User: The target is a carboxypeptidase regulatory-like domain-containing protein from Gimesia.

Target sequence: MLKLNRQMAVLLMTVGLLSGCGGHTSEVPDDLVPVTGTVKLDGEPKANITVIFNPGKKTSGTGGYGVTDQDGKYTLTHRSNKPGVEPGEYVVTFSMMGLPDGSPIPEGKDAADVGAVQLLPEKYTNPNREMNLTIATVAAPSATLDYEIKSK

Starting minibinder: SAEKAALRQRLEILIKMLKNLMKAMGPDIAEEAGEEELYAEAMAKPIGHLDLIKRWVENGLLDDSETNIPELYEDYEEVRRKLAQ

The predicted pose of the binder on its target:
Amino acid sequence: MLKLNRQMAVLLMTVGLLSGCGGHTSEVPDDLVPVTGTVKLDGEPKANITVIFNPGKKTSGTGGYGVTDQDGKYTLTHRSNKPGVEPGEYVVTFSMMGLPDGSPIPEGKDAADVGAVQLLPEKYTNPNREMNLTIATVAAPSATLDYEIKSK
Amino acid sequence: SAEKAALRQRLEILIKMLKNLMKAMGPDIAEEAGEEELYAEAMAKPIGHLDLIKRWVENGLLDDSETNIPELYEDYEEVRRKLAQ
Repeated sequence: MLKLNRQMAVLLMTVGLLSGCGGHTSEVPDDLVPVTGTVKLDGEPKANITVIFNPGKKTSGTGGYGVTDQDGKYTLTHRSNKPGVEPGEYVVTFSMMGLPDGSPIPEGKDAADVGAVQLLPEKYTNPNREMNLTIATVAAPSATLDYEIKSK
Repeated sequence: SAEKAALRQRLEILIKMLKNLMKAMGPDIAEEAGEEELYAEAMAKPIGHLDLIKRWVENGLLDDSETNIPELYEDYEEVRRKLAQ
């Protein structure tokens, strides 16, 4: 009995891999809101910008992140690897790493190995609300949130 | 490989997310633990927050019901281990 229950519990934990395949559990938020959008840098859609929706306190969820594609588009991913984020308010930060001369990090190189630096002004990269005024409100059923940032 | 590149990108993002959480919540945790100077030293380094988070997790100074730092730190550790293989 106990061994069979542990086997079924282990199968539920390996089938908890199954709940990672789309099943619902009490530990996965049911109310994630899909978030997409674009980021423009100096008026142009910009690839490879990391976008983070930072929670202020635990009650606003864990937030999410995305990286812009070649069209400057991002889709937020929750820490659970599901699309979206919990409803709430977030401080939005942006990051773009590159070489000190502003050129992209060479493909296949680690940022640390080539001395990469943050290319964006601190007002976009710091989650401090007194410094960063980019606040997002996420509410059901979905959000499309576009941003324009400046390199200076 | 493409899989390794994706893991490295996820690792860099997790490091940033953890630093943002430490900026938002770390001062209160450090004050309660009496570790304000250690916190200031850790946060002054690019990735010094990771060692401090590990210390706080190991010493039971982080409560999962009060912050998401331990959950994100476990994600970071998992990705780091995969990259080390």

Expert: All structures and outcomes here are computed predictions, with no experimental check.

User: What does Lys23Tyr/Asp75Gln do to the starting binder?

Expert: It is expected to reduce affinity greatly, so the start remains the reference, the design to beat. There, Lys23 in helix 1 rests on target Pro127, and Asp75 in helix 4 forms a salt bridge with target Arg79. Neutral glutamine cannot keep that charge pairing, and tyrosine may fit poorly, but the variant has no reliable pose to show either.

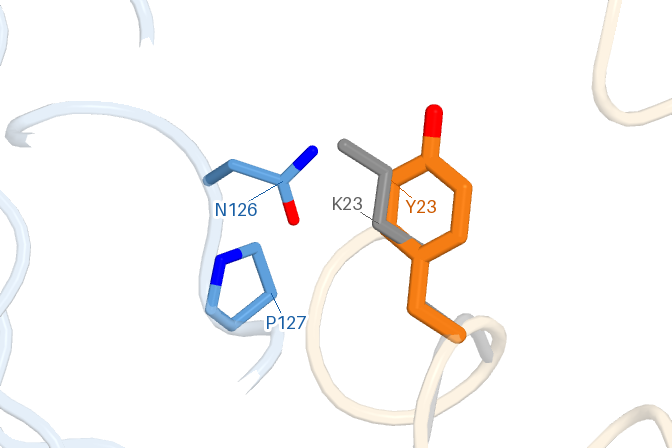
Lys23Tyr laid onto the earlier pose near target Asn126 and Pro127, with the old side chain gray, the new one orange and target residues blue. These views use one predicted model apiece and draw its polar contacts as dashes; some don't hold up in repeat predictions, and the text doesn't count them.

User: And Met25Val/Asn68Asp?

Expert: The predicted effect is negative. In the reference, Met25 grazes target Gly56 and Lys57, while Asn68 hydrogen-bonds to the backbone of target Gly61 and lies against Thr62. Valine is less suited to a helix, and aspartate may put an unwelcome charge beside that loop. Both are inferences, since the variant cannot be placed with confidence.

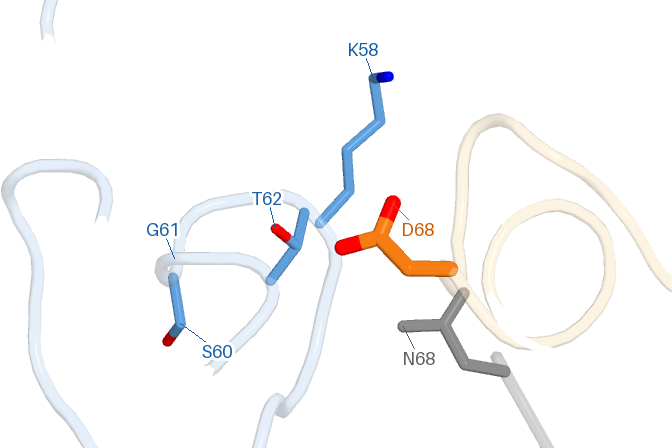
Asn68Asp beside target Ser60, Gly61 and Thr62.

User: How does Arg10Lys fare?

Expert: It is a better predicted binder and becomes the reference. Arg10, in helix 1, hydrogen-bonds to target Tyr65 and Asn81, whereas lysine keeps only the Asn81 bond. The binder shifts, and its Asp28 gains a salt bridge with target Lys57. The smaller charged group may let the helix settle more favorably.

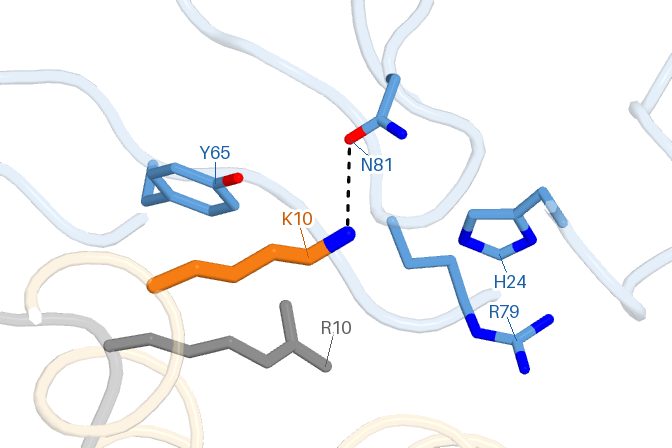
Arg10Lys with target Tyr65, Arg79 and Asn81.

User: What about Glu71Ala?

Expert: This mutation is expected to reduce affinity. The backbone hydrogen bond between this helix 4 position and target Arg79 survives, but the pose changes. Binder Leu21, Asn68 and Leu72 lose their packing against target Pro55, Gly61 and Thr62, respectively, so the cost may be indirect.

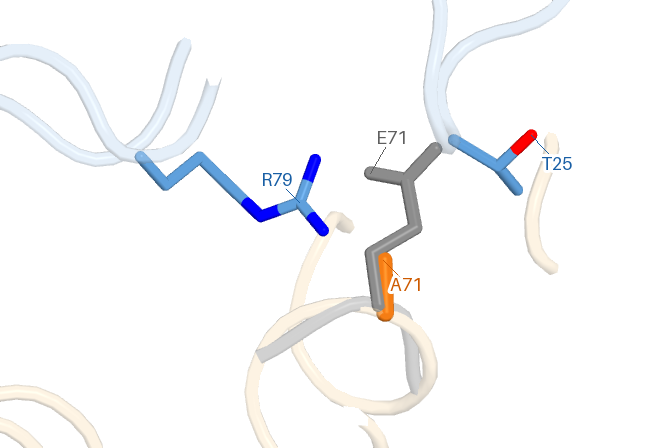
Glu71Ala near target Thr25 and Arg79, with the old binder laid onto the new pose.

User: What happens with Lys10Arg/Glu77Leu?

Expert: The variant is a poorer predicted binder, so Lys10 stays. Arginine keeps the hydrogen bond to target Asn81 and adds one to the backbone of Arg79, while binder position 77 has no stable contact either way. The contacts don't explain the decline, though it agrees with the earlier preference for lysine over arginine.

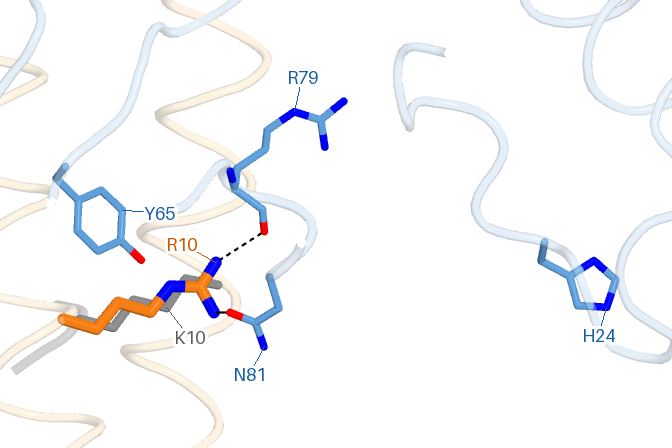
Lys10Arg with target Tyr65, Arg79 and Asn81.

User: And Gln9Asn?

Expert: Its predicted effect is negative. Gln9 in helix 1 brushes target Val67, and asparagine, one carbon shorter, loses that touch. Binder Lys16 also comes off target Ser95. A new hydrogen bond from binder Asn68 to the backbone of target Ser60 apparently fails to compensate.

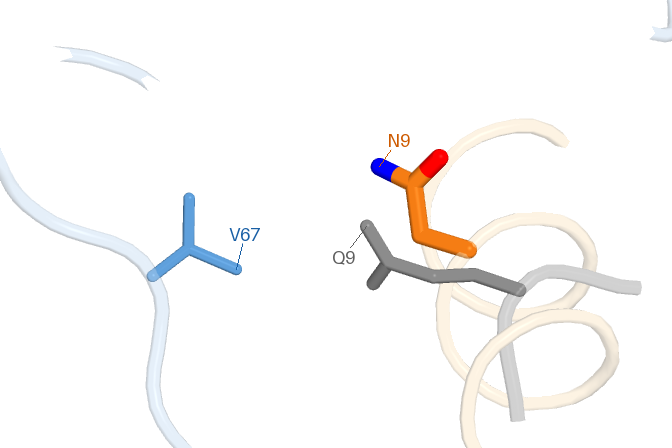
Gln9Asn near target Val67.

User: How does Glu58Trp/Glu78Ser compare?

Expert: The pair is expected to reduce affinity. Neither position, in helices 3 and 4 respectively, contacts the target consistently before or after. Binder Asn68 loses its packing against target Gly61, but how the mutations would cause that is unclear.

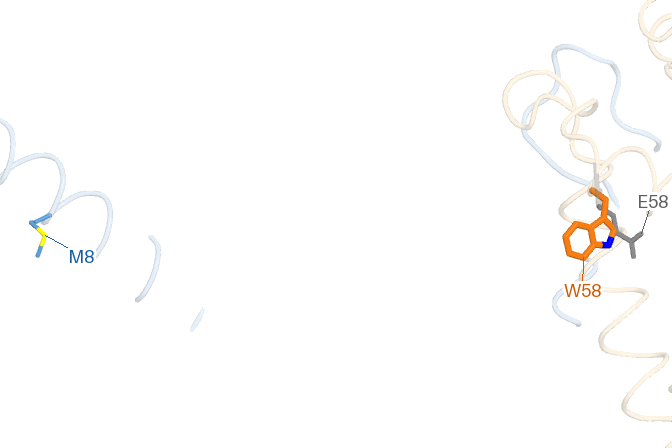
Glu58Trp with target Met8.

User: What does Ile13Met/Met17Ser do?

Expert: It gives a much poorer predicted binder, with no dependable pose. In the reference, these helix 1 residues cover the target's strands: Ile13 lies on Thr50 and Tyr65, and Met17 on Ile52, Gly64 and Tyr65. Small, polar serine probably leaves that surface uncovered, and flexible methionine may replace branched isoleucine poorly. Their effects cannot be separated here.

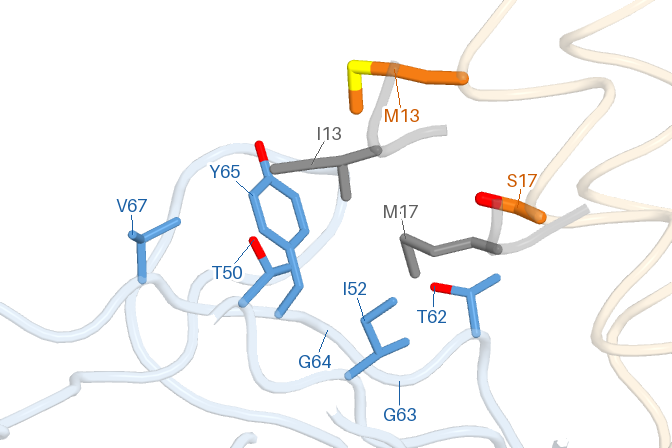
Ile13Met/Met17Ser with target Thr50, Ile52, Gly64 and Tyr65.

User: What about Asn20Asp/Asn68Ala?

Expert: This is expected to enhance affinity greatly, and both mutations join Lys10 in the reference. Asp20 in helix 1 retains asparagine's hydrogen bonds to target Asn54 and Thr93 and its packing against Asn54 and Pro127, and now also fits against Thr93. Its carboxylate may accept those bonds more strongly. Ala68 gives up target Gly61 but stays on Thr62.

As the pose moves, binder Lys16 gains a hydrogen bond to the backbone of target Thr125, and binder Lys23 gains packing against target Asn126 and a backbone hydrogen bond with Asn128. Binder Leu21 loosens from target Pro55, and the Asp28 salt bridge disappears. A closer fit to the target loop around Pro127 may outweigh those losses, but neither mutation can be credited alone.

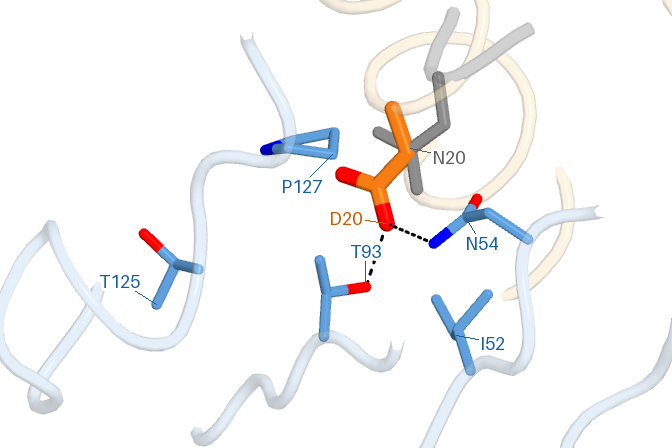
Asn20Asp among target Asn54, Thr93 and Pro127.

User: And Lys10Leu/Lys23Arg?

Expert: The predicted effect is strongly negative. Lys10 only skims target Tyr65 and Asn81 in this reference, while leucine sits against Tyr65. Arg23 stays on target Asn126 and Pro127 but loses the backbone bond with Asn128. In the shifted pose, binder Leu21 regains target Pro55 and binder Lys16 leaves target Ser95. The added hydrophobic contact seems not to repay what is lost.

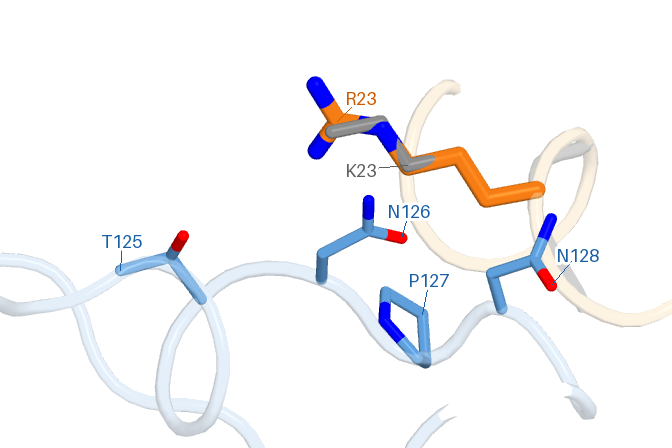
Lys23Arg near target Asn126, Pro127 and Asn128, with the old binder laid onto the new pose.

User: How does Leu21Val/Glu58Asp fare?

Expert: It is a far poorer predicted binder. Leu21 lightly touches target Asn54 and Pro55, whereas valine has no lasting contact, and neither residue at binder position 58 has any. The binder moves, and its Lys23 loses target Asn126 and Asn128. Shorter, beta-branched valine may unsettle this part of helix 1, though Asp58 could contribute.

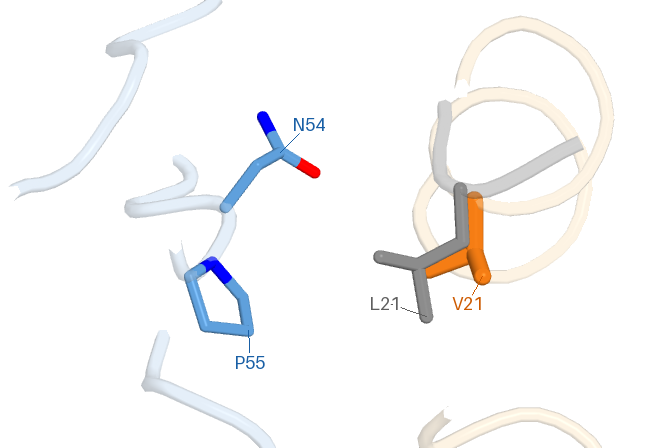
Leu21Val beside target Asn54 and Pro55.

User: What happens with Lys23Ile/Glu71Ala?

Expert: The predicted effect is positive, and both mutations carry into the reference. Ile23 keeps only target Pro127, dropping Asn126 and Asn128. Ala71 loses glutamate's packing against target Thr62 but retains the backbone bond with Arg79, and a shift returns binder Leu21 to target Pro55. Nonpolar isoleucine plausibly suits the proline ring. Glu71Ala alone is unfavorable in an earlier reference, but the background differs, so the gain cannot be assigned to isoleucine with certainty.

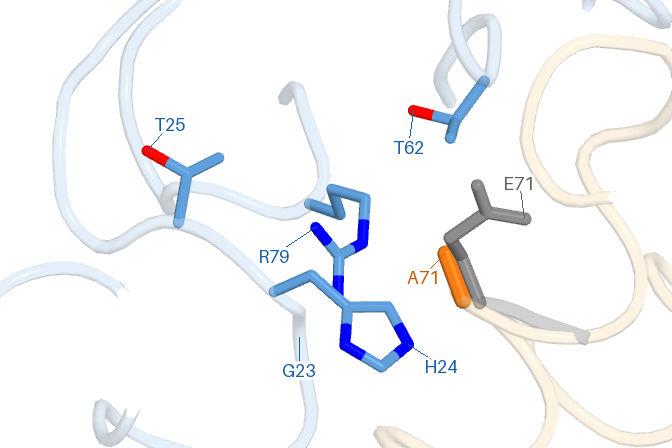
Glu71Ala with target Thr25, Thr62 and Arg79.

User: And Asp64Asn/Glu74Arg?

Expert: Predicted affinity is about the same, so the reference stands. Binder position 64, in a loop, and position 74, in helix 4, have no persistent target contact before or after. That may be why the charge changes matter little, although the pose shifts.

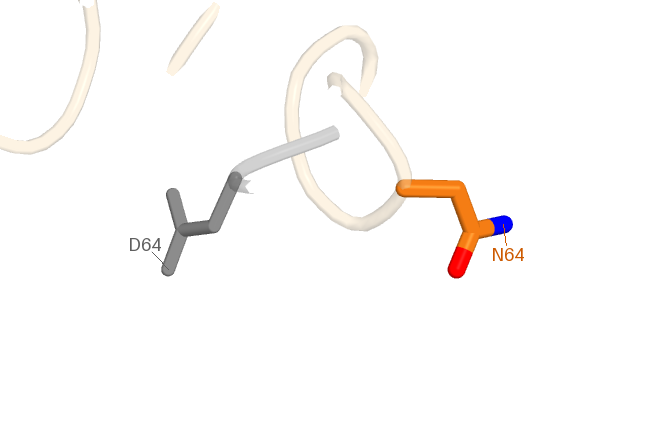
Asp64Asn with the old binder laid onto the new pose and no target residue close enough to draw.

User: What does Glu78His do?

Expert: The predicted effect is neutral, and it is not kept. The binder shifts, but neither glutamate nor histidine engages the target steadily from this part of helix 4.

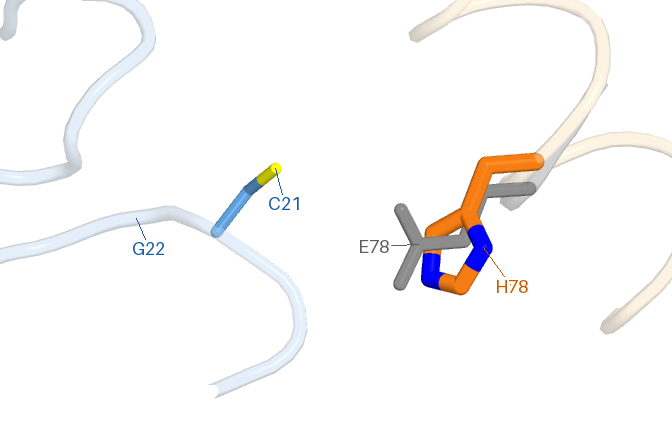
Glu78His with target Cys21 and Gly22.

User: How about Leu72Phe/Glu78Asp?

Expert: Expected affinity hardly changes, leaving the reference in place. Leu72 only grazes target Thr62 and Arg79, and the larger phenylalanine lies against both in an adjusted pose. Binder position 78 still has no regular partner. The ring appears to be accommodated without clear benefit.

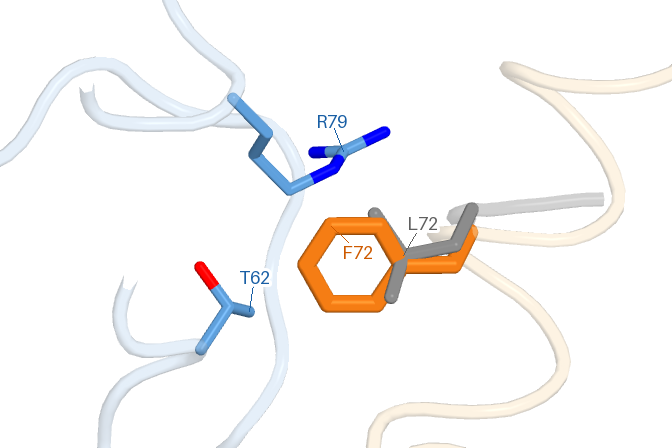
Leu72Phe beside target Thr62 and Arg79.

User: And Lys16Phe?

Expert: That is expected to reduce affinity. Lys16 in helix 1 lies along target Ile52 and Ser95 and hydrogen-bonds to the backbone of Thr125. With the pose shifted, phenylalanine keeps Ser95 and reaches target Met97, but loses the other contacts. The site seems to suit lysine's flexible carbon chain and hydrogen-bonding tip.

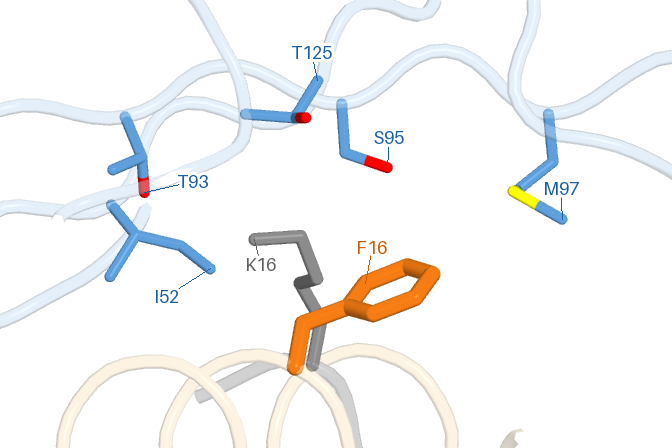
Lys16Phe among target Ile52, Ser95, Met97 and Thr125.

User: What about Lys10Gln?

Expert: It is an essentially equal predicted binder, and lysine stays. In this reference Lys10 hydrogen-bonds to target Asn81, while glutamine merely brushes target Tyr65. The pose shifts and binder Leu21 loses its packing against target Pro55. Neither lost contact appears essential here.

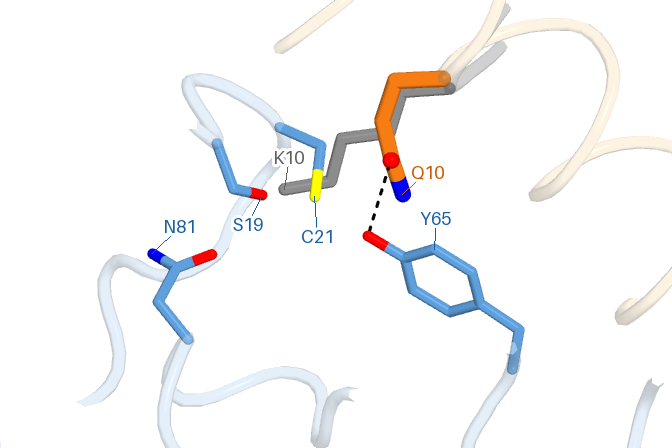
Lys10Gln near target Tyr65 and Asn81.

User: Which design comes out best overall?

Expert: The one carrying Arg10Lys/Asn20Asp/Lys23Ile/Asn68Ala/Glu71Ala. It is a far better predicted binder than the start, with a confidently modelled interface.

Its sequence: SAEKAALRQKLEILIKMLKDLMIAMGPDIAEEAGEEELYAEAMAKPIGHLDLIKRWVENGLLDDSETAIPALYEDYEEVRRKLAQ

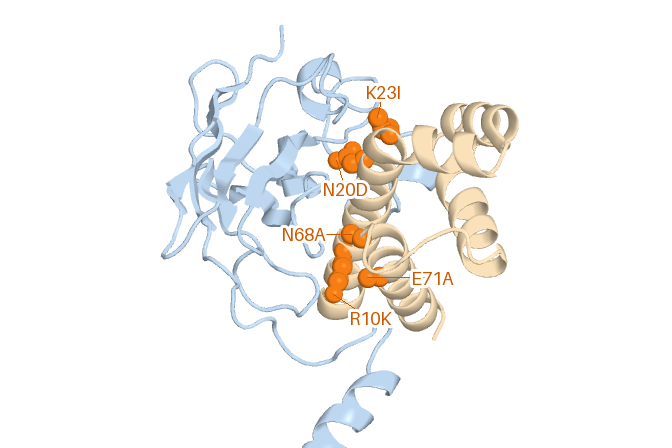
The whole final complex, with the target pale blue, the binder pale orange and side chains that differ from the start as orange spheres.

User: What does this target want from a binder?

Expert: The predictions favor an interface carried mainly by helix 1. Hydrophobic Ile13 and Met17 cover the target's strands around Ile52 and Tyr65, while Leu21 and Ile23 meet target Pro55 and Pro127. Polar groups flank them: Asp20 accepts hydrogen bonds from target Asn54 and Thr93, Lys16 donates one to the backbone of target Thr125, and Arg8 pairs with target Asp110. At binder position 10, lysine is preferred to arginine, and glutamine does about as well as lysine.

On helix 4, the favored design has small alanines at 68 and 71, near target Thr62 and Arg79, and an acidic Asp75 paired with that arginine.

The predictions argue against phenylalanine at binder position 16 and asparagine at 9. The largest predicted losses come from Ile13Met/Met17Ser, Lys23Tyr/Asp75Gln, Lys10Leu/Lys23Arg and Leu21Val/Glu58Asp, each judged only as a pair. Variants that change only positions away from the interface bring no predicted gain.